Interviewer: The target is a bacterial DUF433 domain-containing protein: MRSRREKVSAPAWARHLTARADVCSGQLCAKGTRVPVAVILDSLAEGASERELLRSYPSLKPVHVRAAIAYAAHLVREEEVVPLVGRADKARREPSRRAG

The starting design is a 91-residue minibinder: SPPDLEAMSPLQLMRYRGELVRRGSGQESALDAVRDELERRLRRHSDREIEAGVALLRERIASGELFPDVAEWKRHIAEVAEEVLAERRAA

Computed backbone of the complex, before any changes:
Amino acid sequence: MRSRREKVSAPAWARHLTARADVCSGQLCAKGTRVPVAVILDSLAEGASERELLRSYPSLKPVHVRAAIAYAAHLVREEEVVPLVGRADKARREPSRRAG
Amino acid sequence: SPPDLEAMSPLQLMRYRGELVRRGSGQESALDAVRDELERRLRRHSDREIEAGVALLRERIASGELFPDVAEWKRHIAEVAEEVLAERRAA
Repeated sequence: MRSRREKVSAPAWARHLTARADVCSGQLCAKGTRVPVAVILDSLAEGASERELLRSYPSLKPVHVRAAIAYAAHLVREEEVVPLVGRADKARREPSRRAG
Repeated sequence: SPPDLEAMSPLQLMRYRGELVRRGSGQESALDAVRDELERRLRRHSDREIEAGVALLRERIASGELFPDVAEWKRHIAEVAEEVLAERRAA
């Protein structure tokens, strides 16, 4: 019964994120802000530093940027949740011929 | 055109379903469609494969290590999988 929340960091990171219908149109956002996690991640992927991000979005804190990264890493790690619900075509559906 | 659920990855289905749930009422038909697609994917597999997958899902959920939306998604998959198994046992 010890610390079921303290064995893994994902719940701790989740406290810094929120998905409220009246904020960010229900998107997962940095808590207390209107900045979507997707915007944070897209910015980093385009080469923005954490410092540049924080400057561009004054409401963001360093923990928000780290929580967004932790969420993305979590999704990648858990993506192979159950192979049973993967798409039917393992070789990826070919774009051509699909309608025919 | 309507979303092509068959073309969606599991992560895309999770996100799509999550949006429907957050919108609330009026989305029942679309939510049913997601459930039907999950069931269709699950029915490709043997009972043994489904049982192993449910056990893994329950273990990951019980770990306390998941973001809430990921845990809810895994819970939903497990529920649909258990219904498929129950239906097969009744047949």

How does it sit?

Designer: Its first two helices meet the target's L75 and the loop from L84 to R87, while binder R22 reaches target G26. Binder F67 lies between target helices carrying W13 and Y71, and binder R60 and K74 form salt bridges with target E78. All structures and binding changes here are computed predictions, not measurements.

Interviewer: Each step mutates the reference, the best binder so far. Is L66I better, worse or equivalent?

Designer: A worse binder, by prediction. Leucine and isoleucine at this loop position both rest against target H74 and E78, so the contacts don't explain the loss. Branching closer to the backbone may suit the loop less well. Leucine stays.

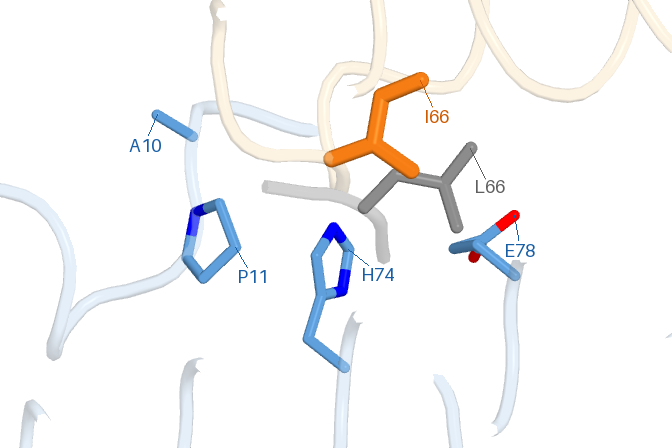
L66I beside target A10, P11, H74 and E78, with the old side chain gray, the new one orange and target residues blue. Each close-up shows one of several predicted models, with close polar atoms joined by dashes; the description keeps to bonds found in a majority of the models.

Interviewer: Should R60V count as a gain-of-binding mutation?

Designer: No, predicted binding falls sharply. Valine in helix 3 loses arginine's salt bridge to target E78 and finds no lasting partner. Binder L66 also leaves target H74 and E78, and binder F67 loses its backbone hydrogen bond to that histidine. New contacts elsewhere, with target P11, L28 and E79, apparently cannot compensate.

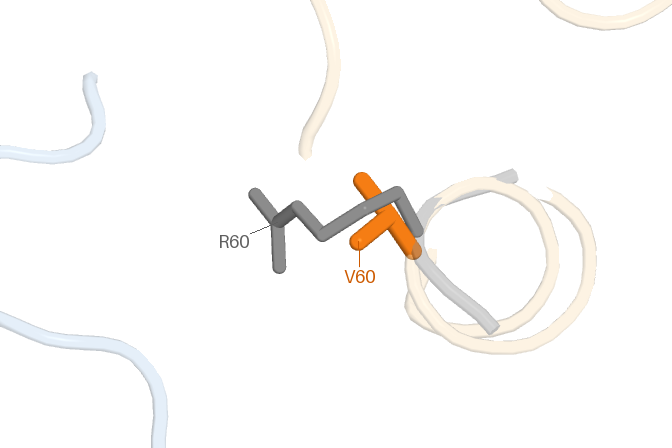
R60V, with the old binder laid onto the new pose and no target residue near enough to draw.

Interviewer: Does E65F strengthen the binder's hold?

Designer: No, the modelled hold weakens. This loop glutamate only grazes target A10, P11 and H74, whereas phenylalanine lies against target W13, A14 and H74. Binder F67 already uses those residues, so a second ring may crowd an occupied patch.

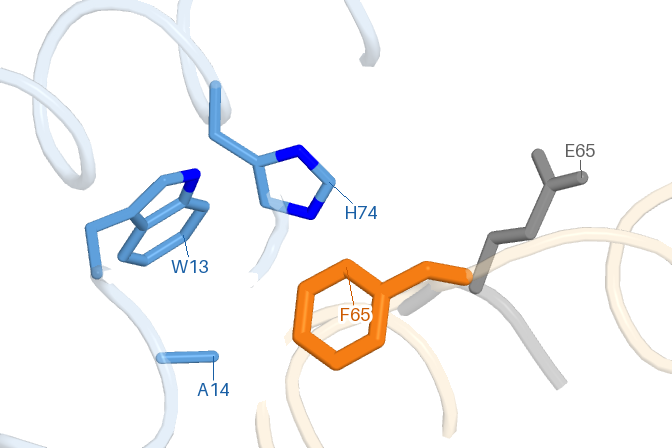
E65F with target W13, A14 and H74, the old binder laid onto the new pose.

Interviewer: Is L11F an improvement?

Designer: No, predicted binding is neither better nor worse. In helix 1, the ring keeps leucine's contact with target L75 and extends to E78 and E79. Those charged neighbours probably offer a hydrophobic ring little, and the mutation is not kept.

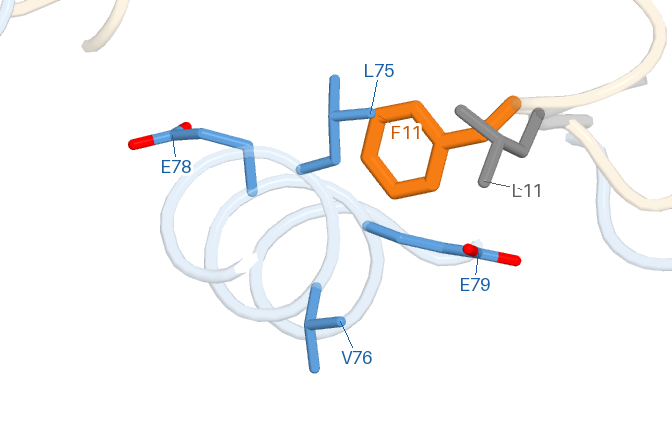
L11F with target L75, V76, E78 and E79.

Interviewer: How would you describe the impact of H45K?

Designer: Negligible, the prediction suggests. The binder's loop histidine leans on target L84 and hydrogen-bonds to its backbone. Lysine keeps only the packing, which implies that this hydrogen bond is dispensable.

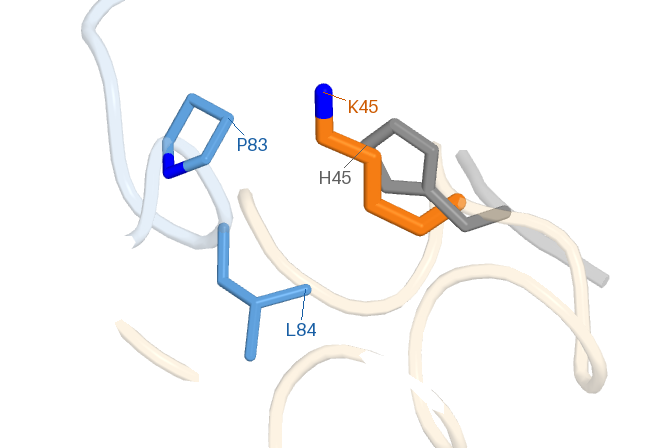
H45K with target P83 and L84.

Interviewer: Would G64T bind better or worse than the reference?

Designer: It is expected to bind far worse. Glycine only brushes target P11, and the threonine variant cannot be placed reliably, leaving no new contacts to interpret. Glycine allows backbone angles that threonine resists, so it may shape the loop carrying binder L66 and F67.

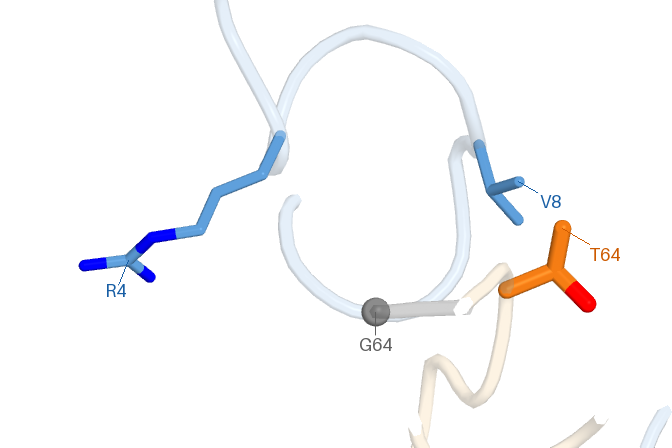
G64T laid onto the earlier design's pose, with target R4 and V8.

Interviewer: Evaluate A7Q: better, worse or equivalent?

Designer: Equivalent, as modelled. Both residues at this loop position make a backbone hydrogen bond to target R87, which probably depends little on their side chains. Binder R22 also loses its packing against target G26, at no evident cost.

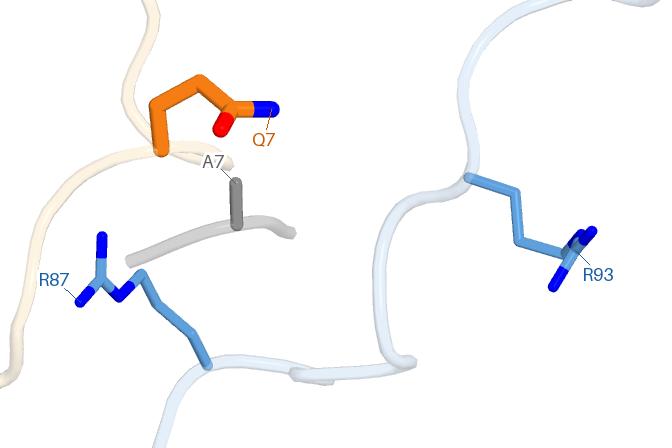
A7Q with target R87 and R93.

Interviewer: Does I50L gain binding?

Designer: No, it is predicted to be neutral. Isoleucine in helix 3 just skims target L84, and leucine makes no consistent contact. There seems to be little to lose at this edge of the interface.

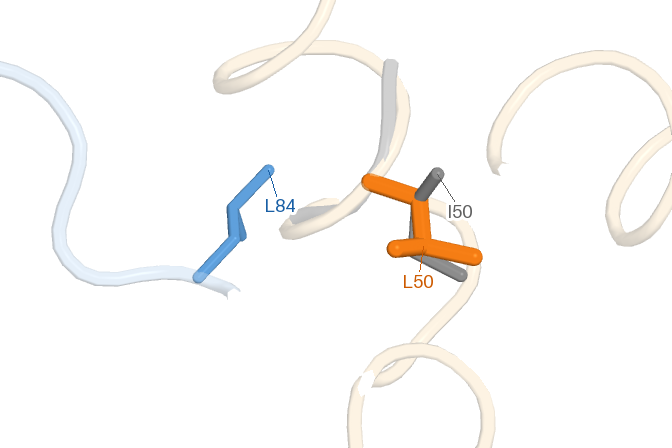
I50L with target L84.

Interviewer: Does A7T tighten the hold on the target?

Designer: No, computed binding stays roughly where it is. The backbone hydrogen bond to target R87 persists with threonine, as with alanine and glutamine, again suggesting that the main chain does the work.

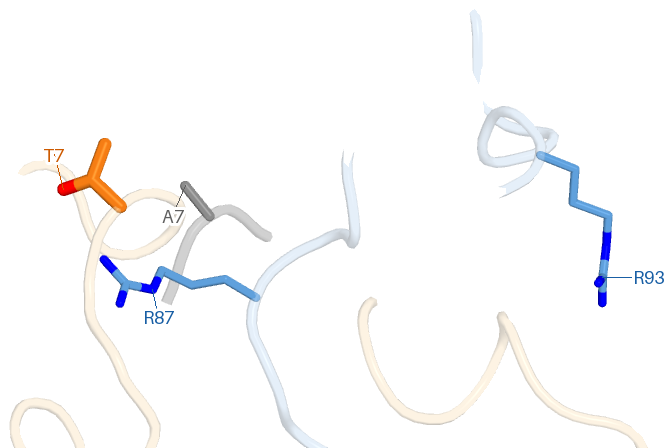
A7T with target R87 and R93.

Interviewer: Does F67L represent an improvement?

Designer: No, a large predicted regression. From its loop, phenylalanine touches target A10, W13, A14, A70, Y71 and H74, with a backbone hydrogen bond to H74. Leucine retains only W13, A14 and Y71, and binder L66 and V70 also lose target H74. The broad, flat ring seems to fill this aromatic and alanine-lined pocket while seating its neighbours.

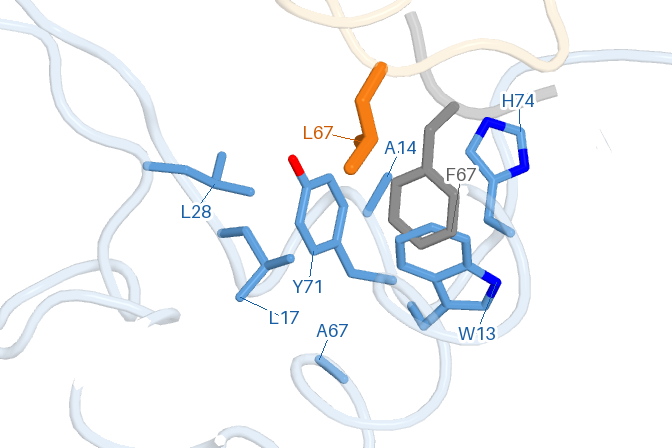
F67L with target W13, A14, L17, L28, A67, Y71 and H74.

Interviewer: What impact does F67D have?

Designer: Strongly negative, by prediction. The ring that spans the pocket is gone, and the variant has no dependable placement on the target. A plausible reason is that aspartate, like leucine, is too small, and it also brings a charge that is costly to bury.

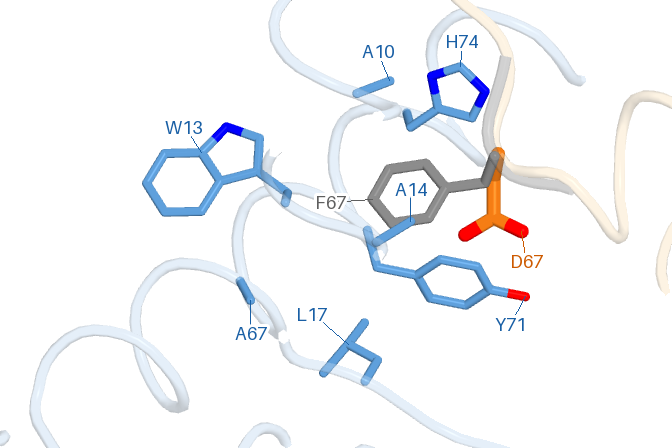
F67D laid onto the earlier design's pose, with target A10, W13, A14, L17, A67, Y71 and H74.

Interviewer: Would L56Y do better or worse than the reference?

Designer: Neither; expected binding is about the same. Leucine in helix 3 hardly reaches target V81, while tyrosine settles against it. That added contact appears to be worth little, so the starting design remains the reference.

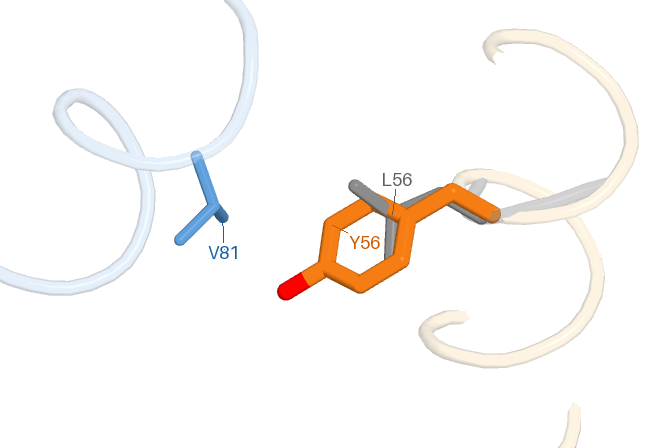
L56Y with target V81.

Interviewer: How does R60M rate: better, worse or equivalent?

Designer: Worse, in the prediction. Methionine trades the salt bridge to target E78 for packing against V81 and P83, and the binder shifts. Its L56 and L57 now meet target P83, while its L66 leaves target H74. The loss is milder than with valine, perhaps because methionine finds other partners, but both steps suggest that the charge pair helps position the binder.

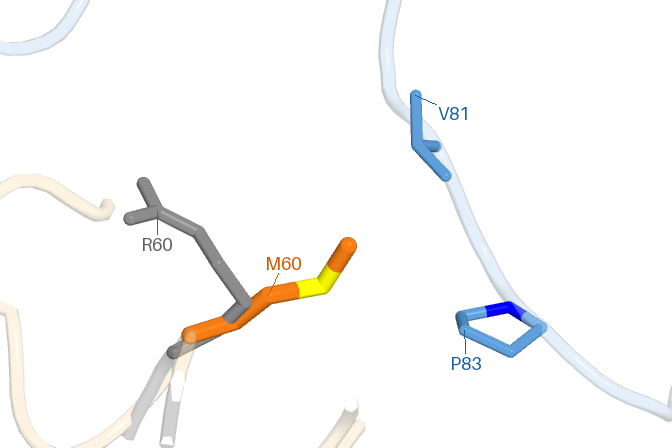
R60M with target V81 and P83, the old binder laid onto the new pose.

Interviewer: Should R22T be considered a gain-of-binding mutation?

Designer: Yes, it is predicted to gain binding. Arginine in helix 1 touches target G26 and hydrogen-bonds to its backbone. Threonine gives up that bond but nestles against target A19 and R20 as well as G26. A compact side chain may fit this loop better, and removing a positive charge near target R20 may help. This variant becomes the reference.

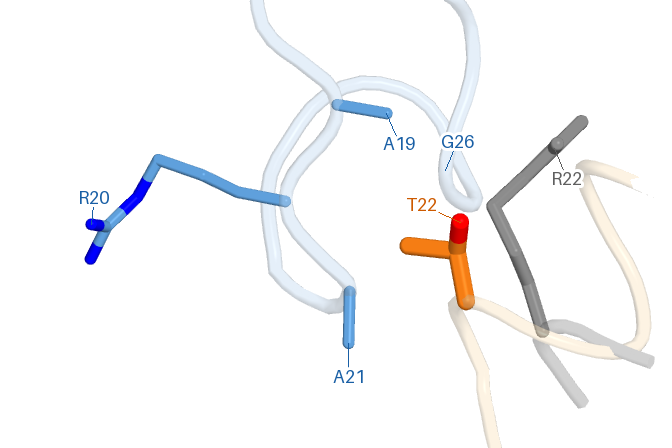
R22T with target A19, R20, A21 and G26.

Interviewer: Does adding D69R strengthen the hold?

Designer: No, modelled binding gets weaker. Aspartate in helix 4 both touches and hydrogen-bonds to target Y71. Arginine instead bonds to the backbone of target G26, apparently a poor exchange for holding a tyrosine that lines the pocket around binder F67. The reference keeps R22T alone.

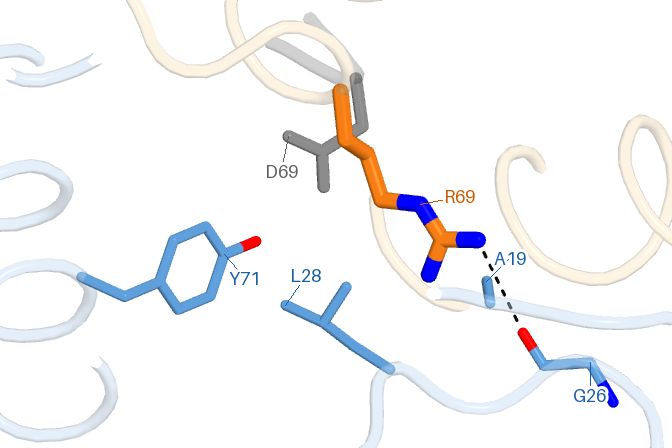
D69R with target A19, G26, L28 and Y71.

Interviewer: Is L11I an improvement on that reference?

Designer: Yes, a predicted improvement, and it is kept. In this reference, leucine contacts target L75 and E79, while isoleucine contacts only L75. Its shape may suit that hydrophobic partner while avoiding the glutamate. But phenylalanine reaches target E79 without penalty in the starting design, so the contacts don't fully explain the gain.

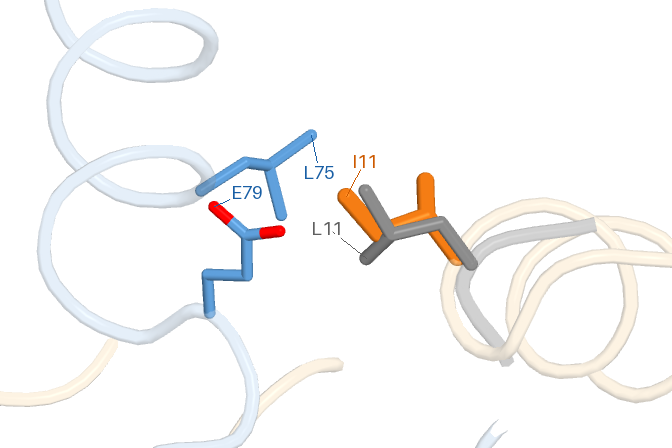
L11I with target L75 and E79.

Interviewer: Which design comes out best overall?

Designer: The one carrying R22T and L11I, predicted to bind better than the start, with a confidently modelled interface: SPPDLEAMSPIQLMRYRGELVTRGSGQESALDAVRDELERRLRRHSDREIEAGVALLRERIASGELFPDVAEWKRHIAEVAEEVLAERRAA

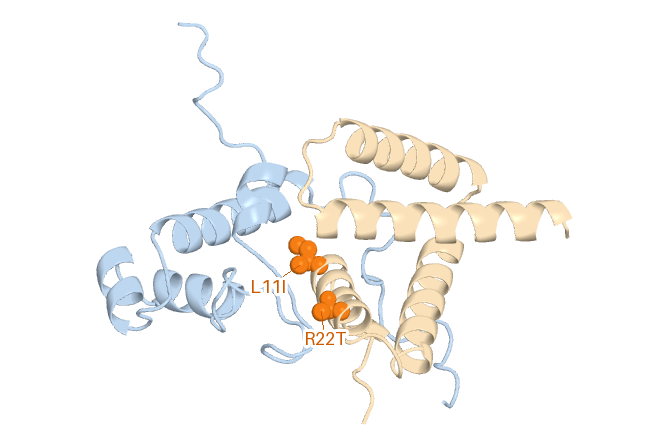
The whole final complex, with the target pale blue, the binder pale orange and the side chains changed by L11I and R22T as orange spheres.

Interviewer: What does this target want from a binder?

Designer: The predictions favor phenylalanine at binder position 67, filling the pocket around target W13, Y71 and H74, and arginine at 60, pairing with target E78. Around them, the binder does best with glycine at 64, leucine at 66 and aspartate at 69 for target Y71. In helix 1, they favor isoleucine at 11 against target L75 and a compact threonine at 22 against target A19, R20 and G26. Binder L38, R41 and L42 cover the target loop around V85, though no step tests them.

They argue against shrinking binder F67, replacing its R60 with a hydrophobic residue, or putting threonine at 64, a second ring at 65 or a positive charge at 69. Binder positions 7, 45, 50 and 56 tolerate the mutations tried without benefiting. Extra contact alone is a poor guide to predicted binding here, especially when it comes at the expense of the salt bridge or the packing around target H74.